# Mutating a minibinder against an archaeal tRNA methyltransferase

The target is tRNA (guanine(46)-N(7))-methyltransferase from a Candidatus Bathyarchaeota archaeon.

Target sequence: MAYGYSRNSTSSSSSICPWVPTSNELIDSIAKIAMLKSNDVLYDLGCGDGRVIIELAKKYHVKCVGIEIRKDLADDALKSIERNGLKNLVRIIHGDMFRIPISEATVVYMYLLTSVNERLKPKLELELKPYTRIVTLDFKIPGWKYVSSLSNGRMWQSTLYLYIRGISDKPPEH

Starting minibinder, the first template: PIRLKRGIDKLERKVKALKRFYKASGSKSKEIHDEVITANDLLFIAKKAFAMGAFKASDKTVRYTLKLVKNTRAKIKAEQ

The predicted pose of the binder on its target:
């Protein structure tokens, strides 16, 4: 069970995505909205078993770092990285995403509950360089203004939101 | 799938009722506010998982969220 709602709800965050299928369409959409390039370093906060970052690294040859607090999921991700020959592109950090430094990231991907996204705001503001791209799935970052969005045309709506550090997190001109 | 769909419909009614109860209570608790938002997010996930055919994930989400709704309602009552 993903951390976000199975662990007493008051603890550190985790991805809610590991039991929802990851499609090639989603992977391509993330790369598109993030304007992902091979020289990017993408951090997945709460990566689960690593499906998103493994598929991004396979298809777009981008360095990825996954942070996951559940050891069983982090171990599954490591096994998948090994099986896919991706050790030179994909890293997994077993740990609390609120405590692990993320300043290396040029792109951040998050599929987390709305309240968790809100709790991350100070960390994102403090640690990420201006113009770092932040992509969320389904749930927004409260109080930030996304600069674009990308929805699928399916009955089960999936919407990606793009935020730009230094723009999306700035208050209106004052 | 049919029983799960009924469970999702029940959850949706319970989440809507929680939102009304929270609004009527006038609660200023950030904890309670976050739990109400979380219940709404989880309803969205349960519905999405069901539509994608991830029935076990949908069912687990419904059961967890029903418990969250019950507990959050109790917290609101305790403030009154």
């Amino acid at each position: 069970m993903a951390y976000g709602y199975s662990r007493n709800s008051t603890s550190s965050s985790s991805s809610i995505c590991p039991w929802v299928p990851t499609s090639n369409e989603l992977i391509d959409s993330i790369a598109k909205i993030a304007m992902l390039k091979s020289n990017d370093v993408l951090y997945d906060l709460g990566c689960g078993d690593g499906r998103v970052i493994i598929e991004l690294a396979k298809k777009y040859h981008v360095k990825c770092v996954g942070i996951e607090i559940r050891k069983d999921l982090a171990d599954d991700a490591l096994k998948s990285i090994e099986r896919n020959g991706l050790k030179n592109l994909v890293r997994i950090i077993h740990g609390d995403m609120f405590r692990i430094p993320i300043s290396e990231a040029t792109v951040v991907y998050m599929y987390l509950l709305t309240s968790v996204n809100e709790r991350l705001k100070p960390k994102l503001e403090l640690e990420l360089k201006p113009y770092t791209r932040i992509v969320t799935l389904d749930f927004k970052i409260p109080g930030w203004k996304y600069v674009s969005s990308l929805s699928n045309g399916r009955m089960w709506q999936s919407t990606l939101y793009l935020y730009i550090r230094g723009i999306s997190d700035k208050p209106p001109e004052h | 799938p049919i029983r799960l769909k009924r469970g999702i419909d029940k959850l949706e009614r319970k989440v809507k009722a929680l939102k009304r109860f929270y609004k009527a209570s006038g609660s200023k608790s950030k904890e309670i506010h976050d739990e109400v938002i979380t219940a709404n997010d989880l309803l969205f996930i349960a519905k999405k998982a069901f539509a994608m055919g991830a029935f076990k994930a949908s069912d687990k989400t419904v059961r967890y969220t029903l418990k969250l709704v019950k507990n959050t309602r109790a917290k609101i009552k305790a403030e009154q």

All structures and binding outcomes here are computed predictions, not measurements.

## Design 1: I45F

Ile45, on the binder's second helix, rests against the target's Phe139. What happens when it becomes an aromatic residue?

Result: Predicted affinity decreases, and the template stays. Phe45 touches the target's Trp19 instead of Phe139. The rigid ring may be too bulky for the space that isoleucine fills.

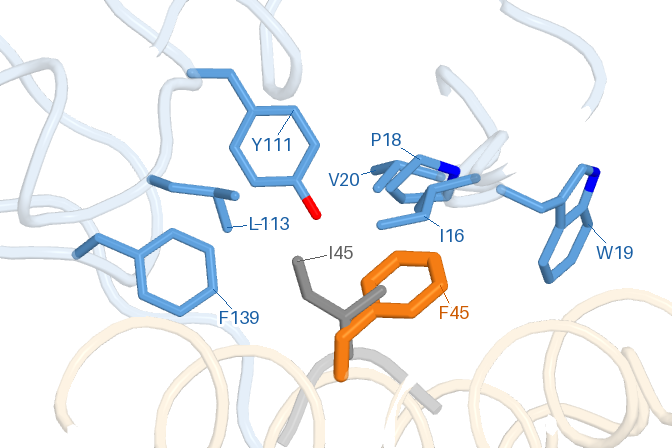
I45F, with the old side chain in gray, the new one in orange and target residues, including Trp19 and Phe139, in blue. Each close-up shows one of several predicted models, with close polar atoms joined by dashes; the text follows the consensus of the predictions, so the two can differ.

## Design 2: T38D

Thr38, on the same binder helix, hydrogen-bonds to the target's Ser115. How does a negatively charged side chain fare here?

Result: Predicted affinity increases, and this design becomes the template. Asp38 keeps the bond and adds contact with the target's Leu113. Ser115 lies in a short target helix, and its hydroxyl may find a stronger hydrogen-bond acceptor in the carboxylate.

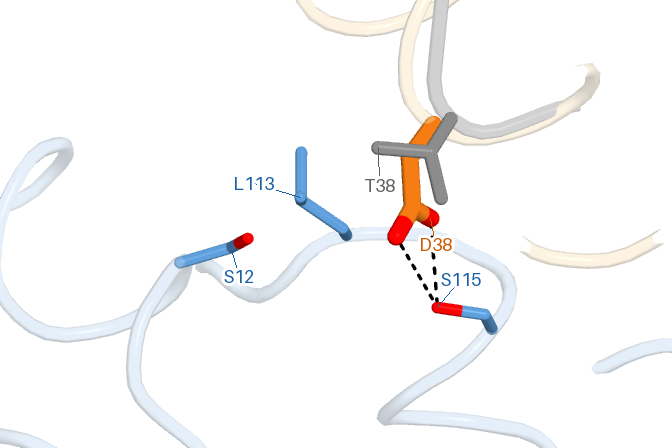
T38D beside the target's Ser12, Leu113 and Ser115.

## Design 3: M52R

The binder's Met52, late in helix 2, lies against the target's Val20, Pro21 and Trp156. What does arginine do among these nonpolar neighbors?

Result: Predicted affinity is about the same, so methionine stays. Arg52 gives up those contacts and hydrogen-bonds to the target's Ser158, a gain that may offset the lost packing.

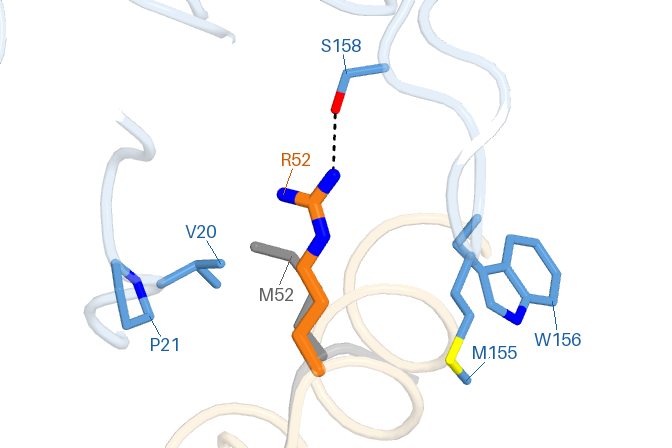
M52R with the target's Val20, Pro21, Trp156 and Ser158.

## Design 4: K60D

Lys60, on the binder's third helix, has no lasting contact with the target. Does reversing its charge matter?

Result: The binder shifts, but predicted affinity holds level and the template is kept. Asp60 finds no steady partner either, which probably explains the indifference.

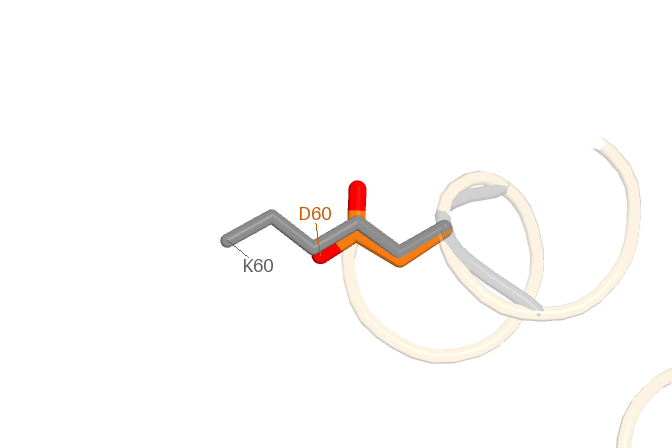
K60D, with the old binder laid onto the new pose and no target residue near enough to draw.

## Design 5: L42N

Leu42, midway along binder helix 2, meets the target's Leu113. What follows from substituting a polar amide?

Result: The mutation decreases predicted affinity and is dropped. Asn42 only grazes Leu113, and the binder moves. A polar group is probably a poor partner for that leucine.

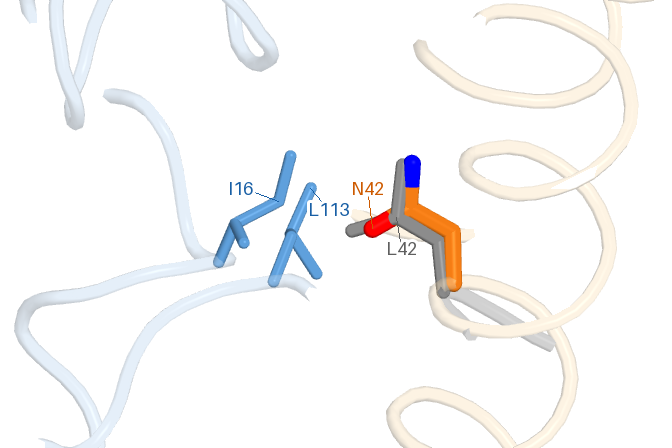
L42N near the target's Ile16 and Leu113.

## Design 6: L42I

Isoleucine has the same atoms as the binder's Leu42 but branches nearer the backbone. How does that shape suit the target's Leu113?

Result: There is little change in predicted affinity, and leucine remains. Ile42 holds on to Leu113 and also reaches the target's Tyr5. Nonpolar character seems to matter more here than branching.

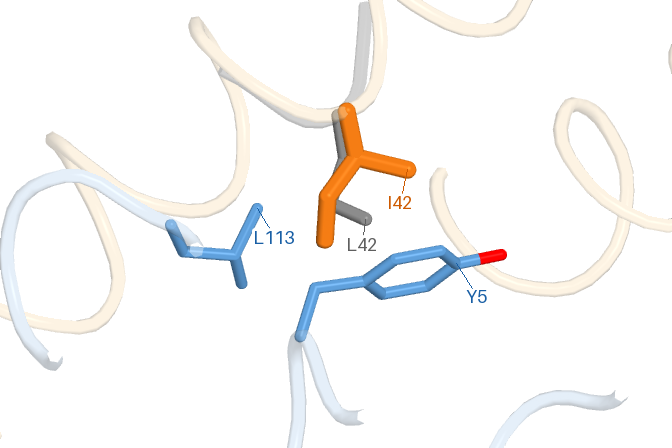
L42I with the target's Tyr5 and Leu113.

## Design 7: D38F

The binder's Asp38 touches the target's Leu113 and hydrogen-bonds to Ser115. What if a large nonpolar ring takes its place?

Result: Predicted affinity decreases sharply, so aspartate stays. Phe38 contacts the target's Tyr5 and Leu113 but cannot bond to Ser115. The binder shifts, gaining some contacts, including a hydrogen bond from its His33 to the target's Glu118, while its Asp34, Leu42 and Ala54 lose their packing. Both the missing Ser115 bond and the added bulk are likely causes.

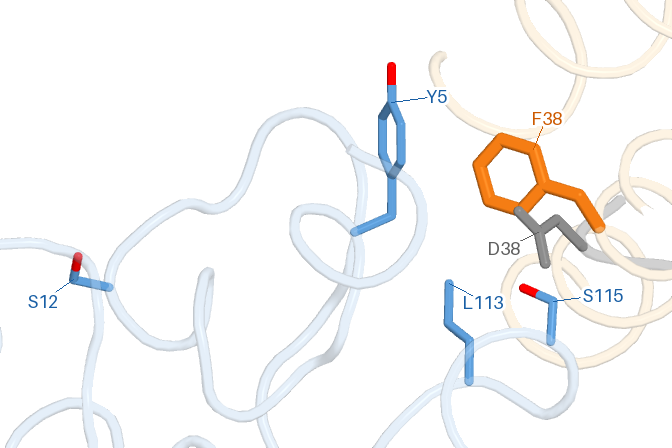
D38F among the target's Tyr5, Ser12, Leu113 and Ser115.

## Design 8: A54H

Ala54, in the loop after binder helix 2, touches the target's Pro21. What comes of enlarging it to histidine?

Result: Predicted affinity is essentially unchanged, as is the template. His54 still meets Pro21, but the binder moves and its Met52 leaves that proline. The ring may simply be replacing the contact that methionine supplied.

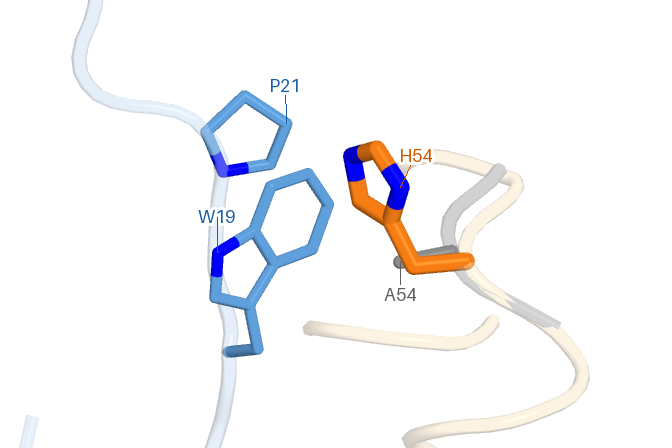
A54H beside the target's Trp19 and Pro21.

## Design 9: F44K

Phe44, on binder helix 2, lies against the target's Asp138 and Phe139. How does a positive charge compare with the ring?

Result: The two give similar predicted affinity, and phenylalanine stays. Lys44 only brushes Phe139 and forms no salt bridge with Asp138. The binder also shifts, parting its Ala57 from the target's Trp19. The contacts do not explain why these losses cost so little.

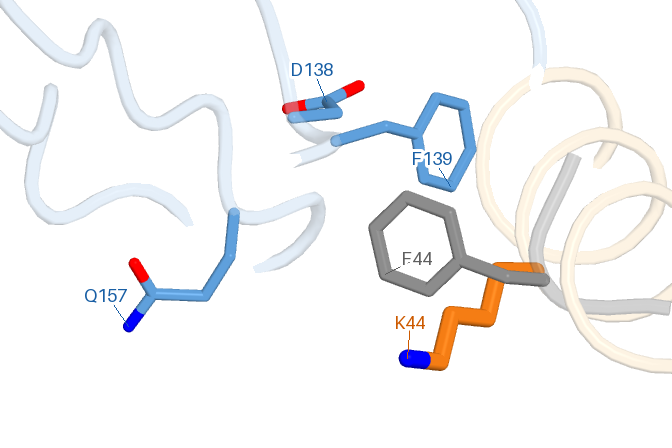
F44K with the target's Asp138, Phe139 and Gln157.

## Design 10: A51G

Ala51, on binder helix 2, sets its methyl group against the target's Trp156. What is the effect of removing that group?

Result: Predicted affinity hardly moves, and the mutation is not kept. Gly51 makes only faint contact with Trp156, so the methyl appears to contribute little.

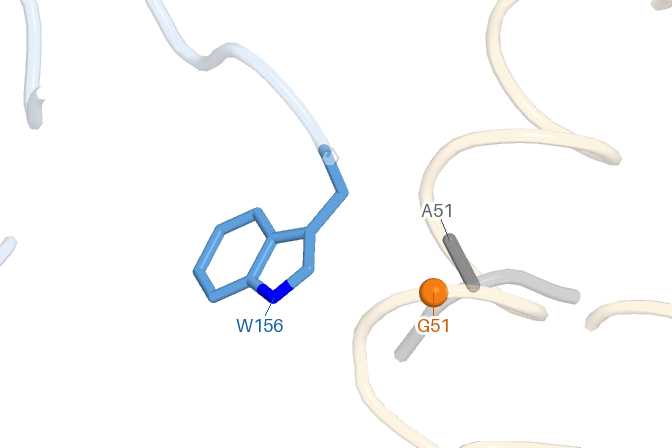
A51G next to the target's Trp156.

## Design 11: K60E

The binder's Lys60 lacks a steady target partner. What does glutamate, which reaches farther than aspartate, do in its place?

Result: Predicted affinity stays about level, and the template keeps lysine. Glu60 also makes no lasting contact, suggesting that this position lies outside the working interface.

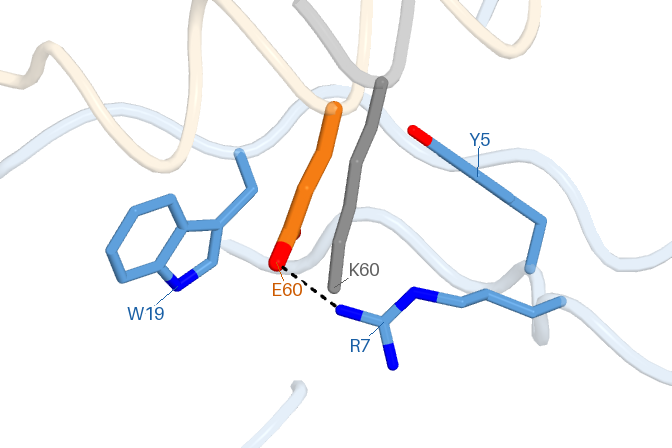
K60E with the target's Tyr5, Arg7 and Trp19.

## Design 12: A49Q

Ala49, on binder helix 2, makes no stable contact with the target. What happens with a longer, polar side chain?

Result: Predicted affinity increases, making this the new template, with Asp38 carried along. Gln49 hydrogen-bonds to the backbone of the target's Trp19, and the binder shifts so that its Lys48 also touches the target's Val20. Glutamine's reach probably lets it use a loop backbone group unavailable to alanine.

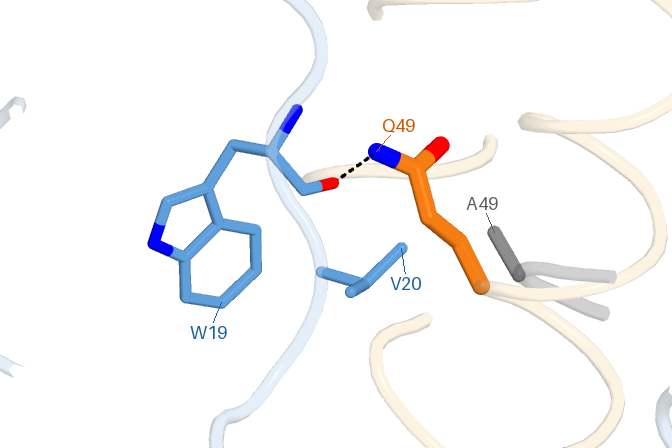
A49Q beside the target's Trp19 and Val20.

## Design 13: K48S

Lys48, on binder helix 2, forms a salt bridge with the target's Asp138, hydrogen-bonds to Ser158 and lies along Val20 and Trp156. How does a small hydroxyl side chain compare?

Result: With serine, predicted affinity decreases, and lysine is retained. The binder moves, and Ser48 keeps only a glancing contact with Trp156. It likely lacks both the length and the charge this site favors.

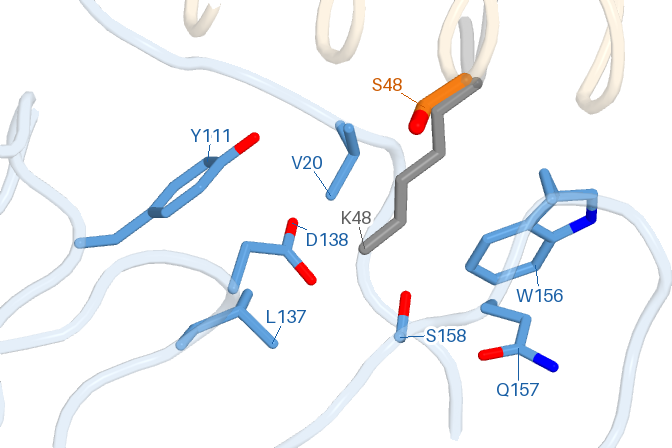
K48S with the target's Val20, Asp138, Trp156 and Ser158.

## Design 14: A57F

Ala57, on binder helix 3, touches the target's Trp19. What does a phenyl ring change?

Result: Predicted affinity remains much the same, so alanine stays. Phe57 keeps Trp19 and adds the target's Ala2 and Tyr3. These residues at the start of the chain may be too mobile to offer much grip.

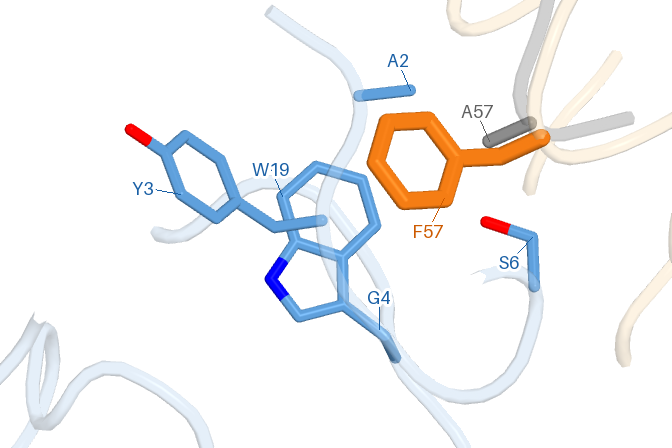
A57F with the target's Ala2, Tyr3 and Trp19.

## Design 15: I45L

In the current template, the binder's Ile45 contacts the target's Pro18 and Phe139. How does its isomer leucine fit?

Result: Predicted affinity is comparable, and isoleucine is kept. Leu45 retains only Pro18, while the binder's Lys48 and Met52 gain packing with the target's Asp138 and Val20, respectively. Leucine and phenylalanine both lose Phe139, so that loss alone seems unlikely to explain Design 1; size is the more plausible difference.

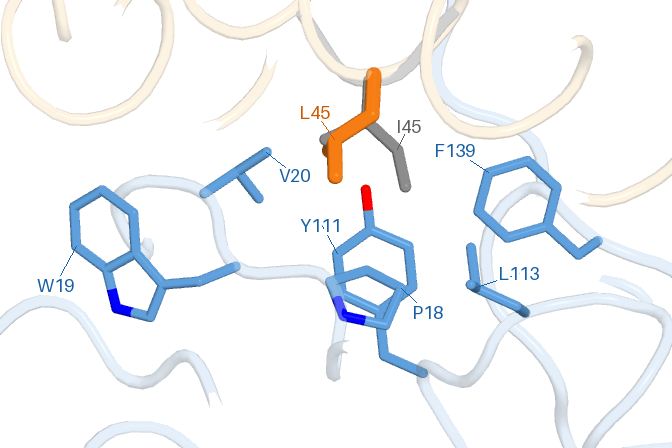
I45L with the target's Pro18, Val20 and Phe139.

## Design 16: K48Y

The binder's Lys48 bonds to the target's Asp138 and Ser158 and rests on Val20 and Trp156. What does tyrosine, with its ring and hydroxyl, make of this site?

Result: Predicted affinity decreases, leaving the template in place. Tyr48 keeps Val20 and Trp156 and hydrogen-bonds to the target's Pro21 backbone, but loses Asp138 and Ser158. As the binder shifts, its Phe44 and Lys47 gain contact with Trp156, while its Met52 and Ala57 lose the target's Trp156 and Trp19, respectively. Serine and tyrosine both forfeit lysine's salt bridge and Ser158 bond, the likely common cause.

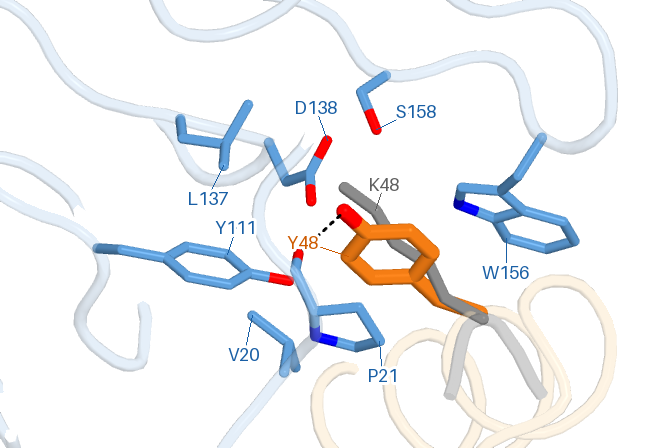
K48Y with the target's Val20, Pro21, Asp138, Trp156 and Ser158.

## The final design

The best is Design 12, carrying T38D and A49Q. Its modeled interface is confident, and predicted affinity increases greatly over the starting binder.

Final sequence: PIRLKRGIDKLERKVKALKRFYKASGSKSKEIHDEVIDANDLLFIAKKQFAMGAFKASDKTVRYTLKLVKNTRAKIKAEQ

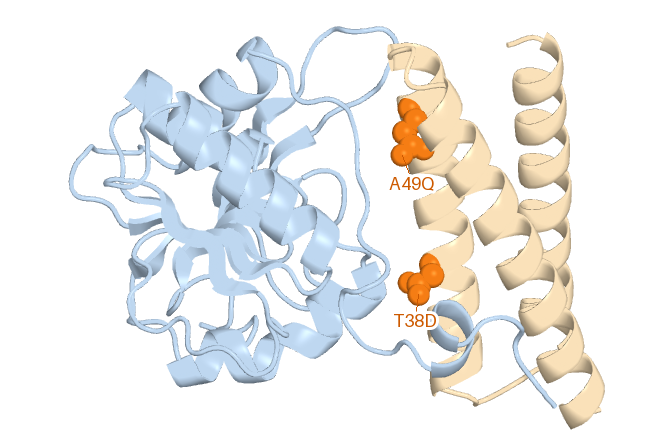
The final complex, with the target in pale blue, the binder in pale orange and the side chains changed by T38D and A49Q as orange spheres.

## What this target wants from a binder

The predictions favor an interface carried by binder helix 2, with well-placed polar groups. They favor aspartate at 38 for the target's Ser115, glutamine at 49 for its Trp19 backbone, and lysine at 48 for its Asp138 and Ser158. Between these, binder positions 42 and 45 suit leucine or isoleucine, facing the target's Leu113 and Pro18, respectively.

The binder's Lys30 also pairs with the target's Glu118, and its Asp41 hydrogen-bonds to the target's Thr114, though neither binder residue is mutated here. Binder positions 44, 51, 52, 54, 57 and 60 tolerate the substitutions tried, without a predicted gain.

The predictions argue against phenylalanine at binder positions 38 and 45, asparagine at 42, and serine or tyrosine at 48. Extra contact alone does not reliably increase predicted affinity; both mutations that do so place a polar side chain against a hydrogen-bonding partner.